Scientist: The target is an N-acetyltransferase from Pseudoalteromonas.

Target sequence: MYQFENDDSQILEQLLREQIVAYNQAHFDAQRLPLGCKFVDENQQVVAAVAAQLFGNWLQINWLWCDEKARGQGLASKLLSAIELKGKQLGALQVQLDTLDFQAKPFYERRGYEVKYQLDNYPCSGTRYFMEKSLS

Starting minibinder: MTLREQVAKLLDKIFTLGMQVVFDNEAEGTDEERFAFAMKNERFAELMRELQRYHDAYGENLGLTKPELNLFRYYMKAYKLYKEGVLASN

Predicted complex (target, then binder):
């Protein structure tokens, strides 16, 4: 007999992720590979960076950031082009990211990304755009 | 280091230096054109010759993961096209 329990913990979330990952491994031969590129200053401090994940045919860009002091020098564009090339060279066919309505949607659109889905009222009154670009 | 680890580290150096050379010089063009530009840098050219030596010695029998092998193939193809372009231009 199974008993119902409430559990809001991160421990439960981690357990579920492990179970789903284990189940999925029987269905495809791909592992998540973290990727990234950065610009550093003379003191080796990161002033701009991109963080992504390769998963089979897909590159997922999770974060693209440029420190305020380094803005206006094209670093974000260079990082985007570099991570896209790296993903393509490693075998990705598509790249995906999401961005909020006040962030950088026009920046990605000018670089060939297209909105495929959106969440309205996110998190409250804004919009979250899910965007994709072909790397092939 | 294992053979796989040696080649993977070399591939990382090639990507990193290639992007540094392209960005530092604001090089533009296709992937092929930017590869050719990077080949003008002696250190990048040395790394590519080293990669070629691994290919000559082992082919693709390097123990690479699938993403690493894709990257290896990318650079070997780019280098082959570069060399063919140099010969065709003479």
């Amino acid at each position: 007999m199974y008993q119902f329990e409430n559990d809001d913990s991160q421990i439960l979330e981690q357990l579920l992720r492990e179970q789903i990952v284990a189940y999925n491994q029987a269905h495809f031969d791909a592992q998540r590979l973290p990727l990234g590129c950065k610009f550093v200053d003379e003191n080796q401090q990161v002033v701009a960076a991109v963080a992504a994940q390769l998963f089979g045919n897909w590159l997922q860009i999770n974060w693209l950031w440029c420190d305020e002091k380094a803005r206006g020098q094209g670093l974000a564009s260079k990082l985007l082009s570099a991570i896209e090339l790296k993903g393509k060279q490693l075998g990705a066919l598509q790249v995906q990211l999401d961005t909020l309505d006040f962030q950088a949607k026009p920046f990605y659109e000018r670089r060939g990304y297209e909105v495929k889905y959106q969440l309205d009222n996110y998190p409250c009154s804004g919009t979250r755009y899910f965007m994709e670009k072909s790397l092939s | 280091m294992t053979l796989r680890e040696q080649v993977a580290k070399l591939l990382d150096k090639i990507f990193t230096l290639g992007m540094q050379v392209v960005f530092d010089n604001e090089a533009e063009g296709t992937d092929e054109e930017r590869f050719a530009f990077a080949m003008k840098n002696e250190r990048f050219a040395e790394l590519m010759r080293e990669l070629q030596r691994y290919h000559d010695a082992y082919g693709e029998n390097l123990g690479l993961t699938k993403p690493e092998l894709n990257l290896f193939r990318y650079y070997m193809k780019a280098y082959k096209l570069y060399k063919e372009g140099v010969l065709a231009s003479n």

All structures and binding outcomes here are computed, not measured.

In the first trial, does changing the binder's phenylalanine 23 to isoleucine, glutamate 26 to serine and aspartate 31 to glutamate improve binding?

Colleague: No, predicted binding is far worse. Phe23 rests against the target's Phe39, Lys78 and Ala82, and isoleucine misses Ala82. Serine loses Glu26's salt bridge to target Lys78, while Glu31 preserves the one to target Lys88. Either loss could matter.

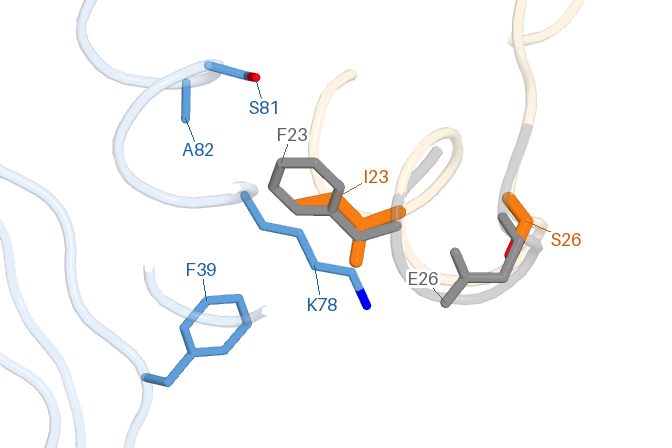
Phenylalanine 23 to isoleucine and glutamate 26 to serine, with old side chains gray, new ones orange, and target Phe39, Lys78 and Ala82 blue. Here and below, any dashes link polar atoms that lie close in one sampled model; a bond that most other predictions lack is treated as absent in the text.

Scientist: Would phenylalanine 23 to glutamine, proline 67 to phenylalanine and tyrosine 75 to leucine bind better or worse than the baseline, our best design so far?

Colleague: Far worse, as modelled. Originally, Pro67 touches target Leu54 and Leu90, and Tyr75 hydrogen-bonds to target Gln89. The variant cannot be placed reliably, so its contacts are unknown.

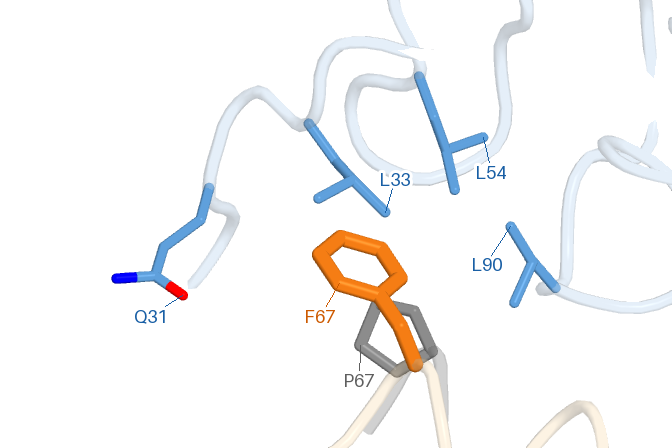
Proline 67 to phenylalanine, near target Leu33, Leu54 and Leu90.

Scientist: Does binding get worse or better with alanine 78 to methionine?

Colleague: Worse, the prediction says. Neither side chain steadily touches the target. Binder Phe15 loses contact with target Gln89, so the effect may be indirect.

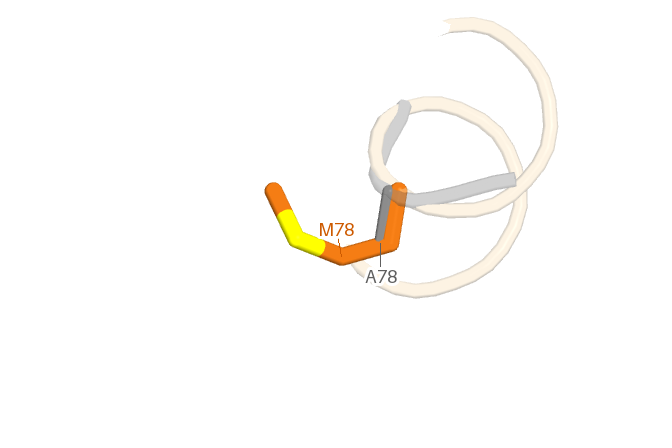
Alanine 78 to methionine, with no target residue close enough to draw.

Scientist: Should methionine 19 to histidine, phenylalanine 23 to isoleucine and tyrosine 75 to glycine count as a gain?

Colleague: No, a large predicted loss. Position 19 trades target Ala82 for Leu85, Lys86 and a hydrogen bond to Gln89. But Ile23 retains only target Phe39, glycine loses Tyr75's hydrogen bond, and binder Phe15 and Pro67 also lose packing.

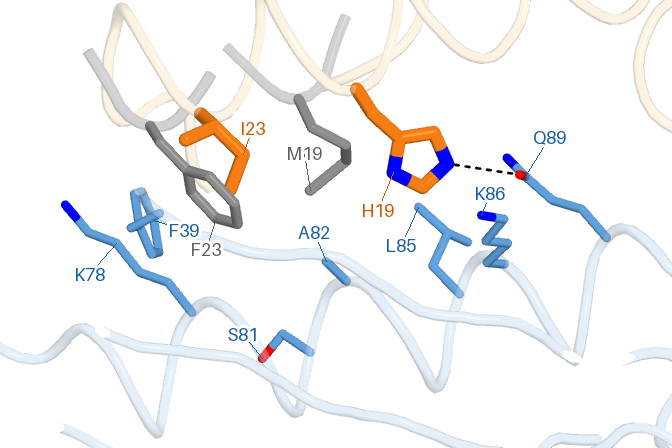
Methionine 19 to histidine and phenylalanine 23 to isoleucine, near target Phe39, Ala82 and Gln89.

Scientist: Does asparagine 70 to arginine make it bind better?

Colleague: No, predicted binding stays about the same. Arginine keeps the hydrogen bond to target Leu90's backbone but leaves Gly91. Binder Lys66 gains a salt bridge to target Asp29, while binder Leu71 loses its backbone hydrogen bond to Gln89. These shifts may cancel, and Asn70 stays.

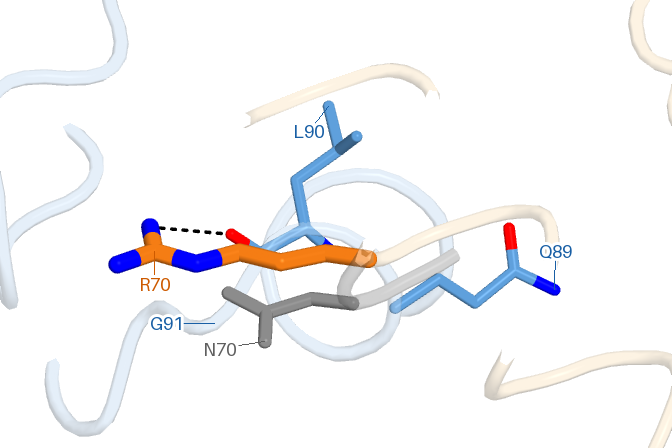
Asparagine 70 to arginine, beside target Gln89, Leu90 and Gly91.

Scientist: Would phenylalanine 15 to valine, phenylalanine 23 to tyrosine and leucine 71 to phenylalanine bind better or worse?

Colleague: Far worse in the prediction, with no dependable bound arrangement. In the baseline, Phe15 lies against target Ala82, Lys86 and Gln89, and Leu71 against target Gln89 and Leu90. No single substitution can be blamed.

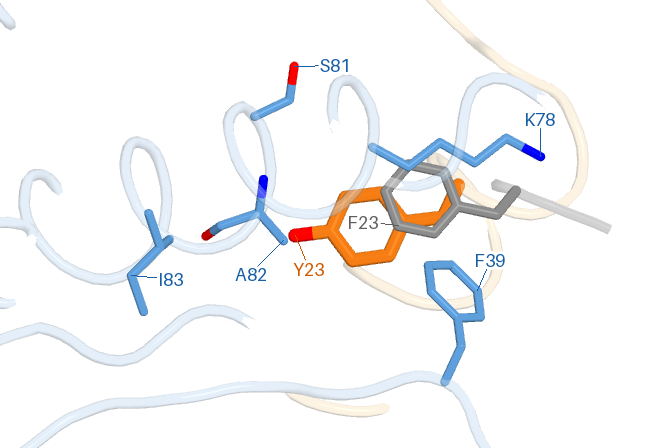
Phenylalanine 23 to tyrosine, near target Phe39, Lys78 and Ala82.

Scientist: Is binding worse or better with glutamate 26 to serine, proline 67 to tryptophan and tyrosine 74 to glutamine?

Colleague: It is expected to be much worse. Trp67 keeps target Leu54 but exchanges Leu90 for Leu33, and position 74 still meets target Gln89. Uncharged serine again gives up the salt bridge to Lys78, which may contribute.

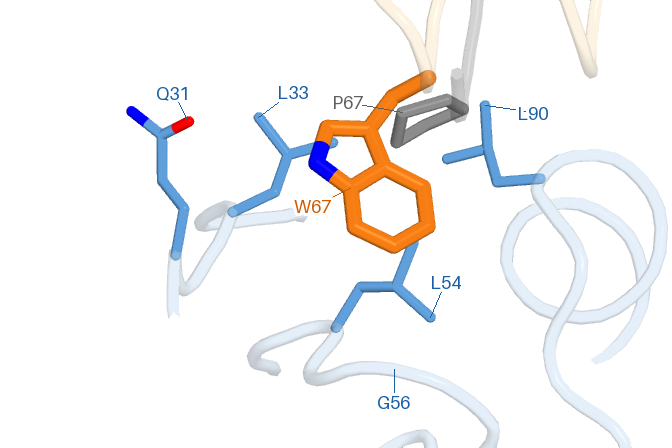
Proline 67 to tryptophan, near target Leu33, Leu54 and Leu90.

Scientist: Do phenylalanine 15 to methionine, phenylalanine 23 to methionine and leucine 71 to tyrosine amount to a gain?

Colleague: No, computed binding falls sharply, and the binder's placement is uncertain. Flexible methionines may be poor replacements for the two flat rings around target Ala82, though Tyr71 could also be responsible.

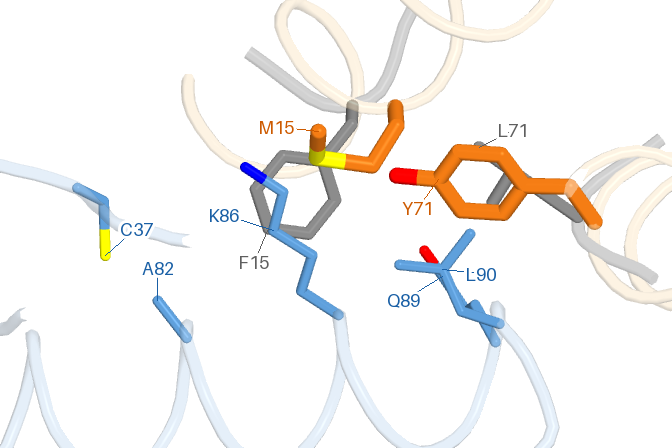
Leucine 71 to tyrosine and phenylalanine 15 to methionine, near target Ala82, Lys86, Gln89 and Leu90.

Scientist: Does phenylalanine 23 to alanine alone improve binding?

Colleague: No, it is predicted to bind far worse, without a trustworthy docking position. This trial isolates Phe23. A methyl group presumably cannot cover the surface formed by target Phe39, Ala82 and the hydrocarbon stretch of Lys78.

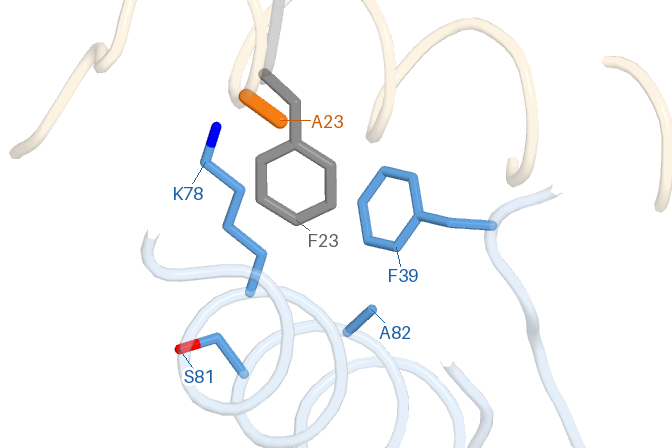
Phenylalanine 23 to alanine, facing target Phe39, Lys78 and Ala82.

Scientist: Would phenylalanine 23 to leucine, proline 67 to valine and tyrosine 74 to isoleucine beat the baseline or trail it?

Colleague: They trail it badly in predicted binding, and no contacts can be assigned reliably. All the replacements are hydrophobic, which suggests that shape matters as well as greasiness.

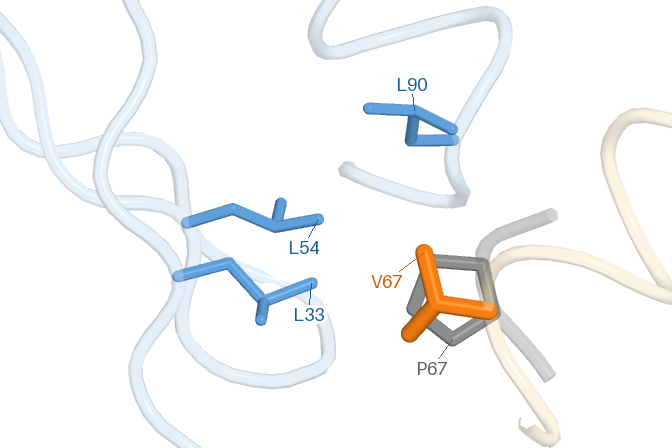
Proline 67 to valine, near target Leu33, Leu54 and Leu90.

Scientist: Should tyrosine 74 to tryptophan be considered a gain?

Colleague: Yes, it gains predicted binding and becomes the baseline. Both rings lie against target Gln89. Binder Phe15 leaves Gln89 and, along with Asp31, reaches target Leu85, while binder Tyr75 adds packing against Gln89. The larger ring may help its neighbours settle.

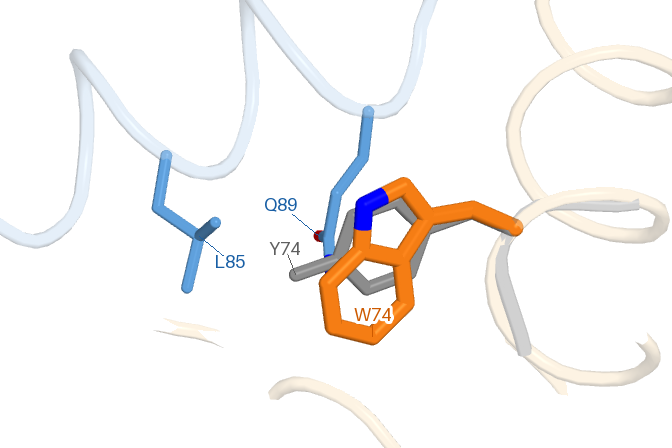
Tyrosine 74 to tryptophan, beside target Leu85 and Gln89.

Scientist: On that baseline, does tyrosine 75 to phenylalanine improve binding?

Colleague: No, modelled binding is far worse. Removing the hydroxyl removes the hydrogen bond to target Gln89, and the ring now only grazes it. Binder Phe15 also loses target Ala82. The hydroxyl probably helps position this part of the binder.

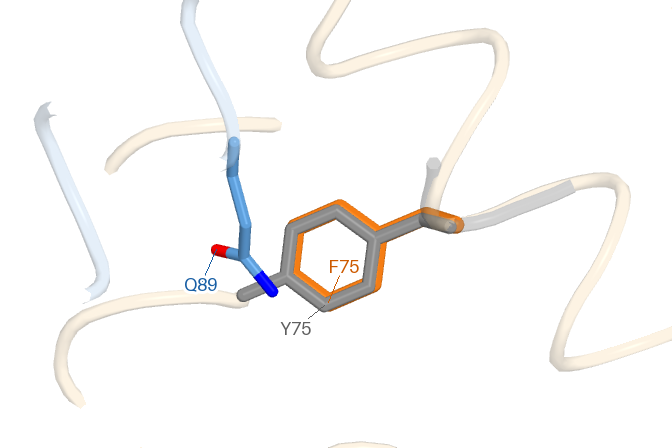
Tyrosine 75 to phenylalanine, beside target Gln89.

Scientist: Would phenylalanine 15 to tryptophan, leucine 71 to phenylalanine and tryptophan 74 to lysine bind better or worse?

Colleague: Far worse, by prediction. Trp15 trades target Leu85 for Cys37, Phe71 adds target Lys86, and Lys74 still touches Gln89. Binder Asp12 gains a salt bridge to Lys86, but Glu26's bridge and Tyr75's hydrogen bond disappear. The added bulk may displace those polar pairs.

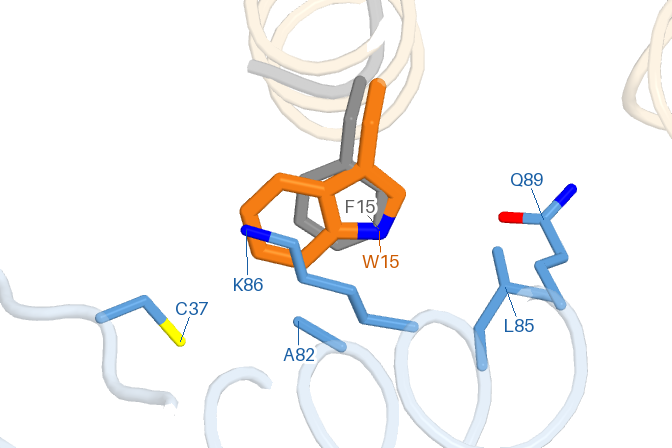
Phenylalanine 15 to tryptophan, near target Cys37, Ala82, Leu85 and Lys86.

Scientist: Does binding get worse or better with phenylalanine 15 to aspartate, phenylalanine 23 to threonine and proline 67 to phenylalanine?

Colleague: Much worse, as computed, and no convincing complex emerges. Small polar side chains probably suit the nonpolar surface of target Phe39, Ala82 and Leu85 less than the original rings do.

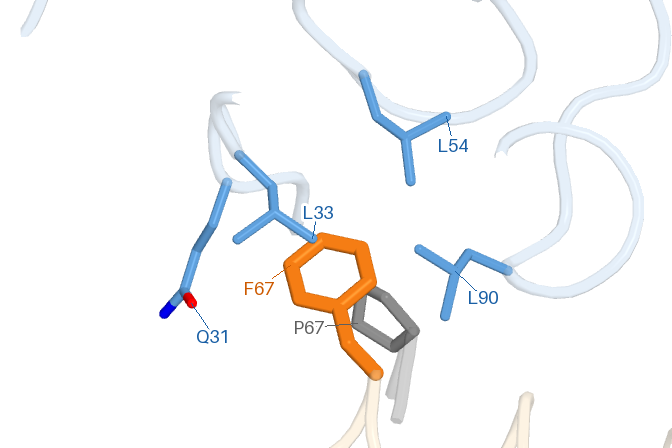
Proline 67 to phenylalanine, beside target Leu33, Leu54 and Leu90.

Scientist: Should threonine 2 to serine, leucine 71 to glutamine and glycine 85 to aspartate count as a gain?

Colleague: Yes, a large predicted gain, and all three enter the baseline. Gln71 keeps leucine's packing against target Gln89 and Leu90 and its backbone hydrogen bond, while adding another hydrogen bond to Gln89. Binder positions 2 and 85 make no lasting target contact before or after. The new amide is therefore the likeliest cause, though this trial does not isolate it.

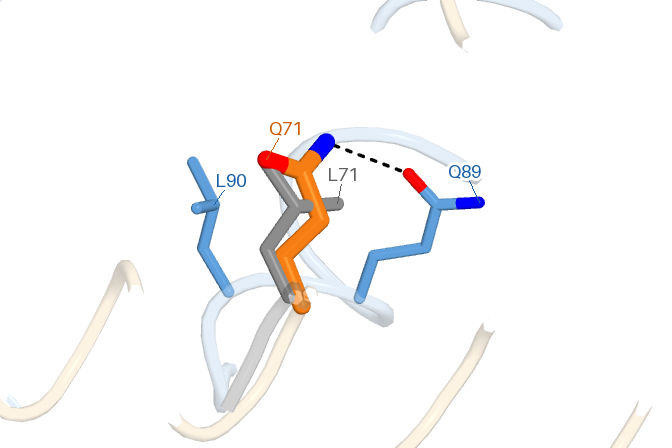
Leucine 71 to glutamine, beside target Gln89 and Leu90.

Scientist: Do leucine 11 to methionine, lysine 66 to arginine and tryptophan 74 to tyrosine improve binding?

Colleague: No, expected binding is about the same, so the baseline stands. Positions 11 and 66 have no stable target contact either way. Tyr74 keeps target Gln89 but lacks the contact Trp74 now makes with target Leu85. Tryptophan may matter less here, or the other substitutions may compensate.

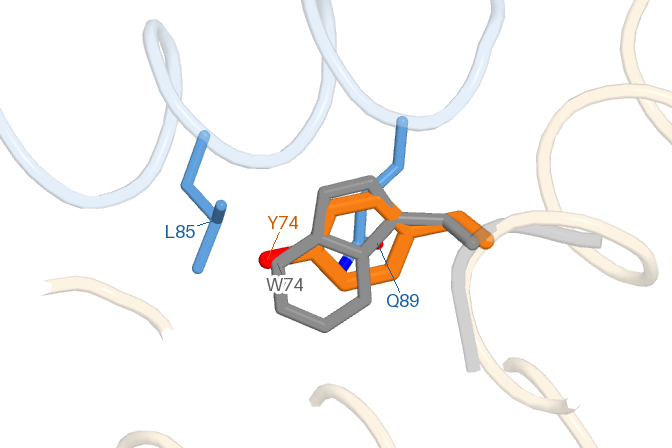
Tryptophan 74 to tyrosine, beside target Leu85 and Gln89.

Scientist: Would glutamate 26 to alanine, aspartate 31 to leucine and tyrosine 75 to phenylalanine bind better or worse?

Colleague: Worse than the baseline, as modelled. Leu31 still touches target Leu85, and Phe75 target Gln89. However, the salt bridges to target Lys78 and Lys88 vanish along with Tyr75's hydrogen bond, and packing alone apparently cannot replace them.

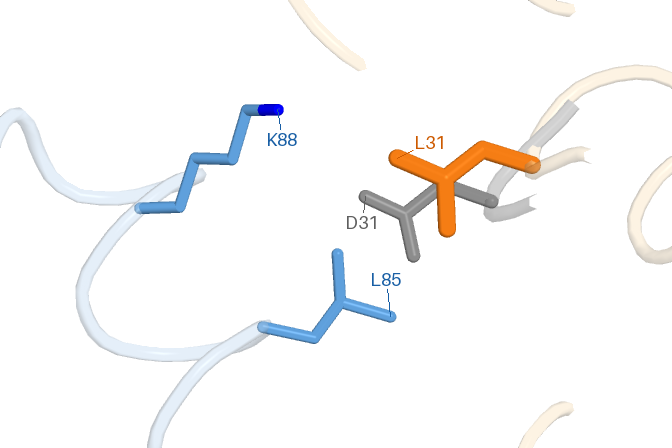
Aspartate 31 to leucine, beside target Leu85 and Lys88.

Scientist: Which design is best overall?

Colleague: The one carrying threonine 2 to serine, leucine 71 to glutamine, tyrosine 74 to tryptophan and glycine 85 to aspartate. It is predicted to bind far better than the start, with a confidently modelled interface.

Final sequence: MSLREQVAKLLDKIFTLGMQVVFDNEAEGTDEERFAFAMKNERFAELMRELQRYHDAYGENLGLTKPELNQFRWYMKAYKLYKEDVLASN

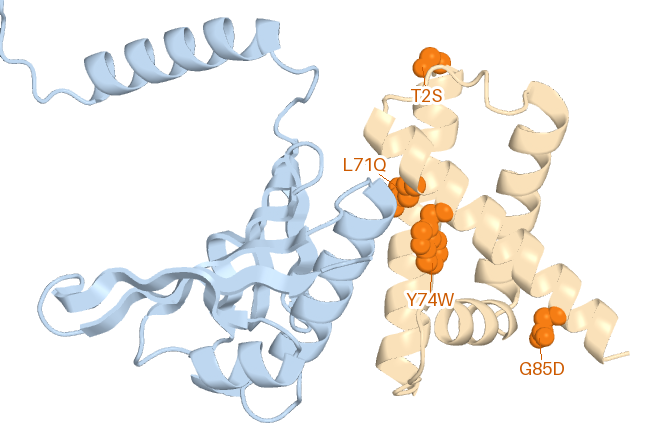
The final complex, with the target pale blue, the binder pale orange and side chains that differ from the start as orange spheres.

Scientist: What does this target want from a binder?

Colleague: The predictions favor nonpolar packing and polar partners along the target helix from Lys78 to Leu90. Binder Phe15, Met19 and Phe23 cover the area around target Ala82, with the clearest evidence for Phe23. Around target Gln89, they favor an amide at binder position 71, a large aromatic ring at 74 and tyrosine's hydroxyl at 75.

The binder's acidic Glu26 and Asp31 pair with target Lys78 and Lys88, and its compact Pro67 meets target Leu54 and Leu90, though these three change only alongside other substitutions. Position 70 accepts asparagine or arginine, both bonding to target Leu90's backbone.

The predictions argue against replacing Phe23, removing Tyr75's hydroxyl, giving up the salt bridges or changing several contact residues at once.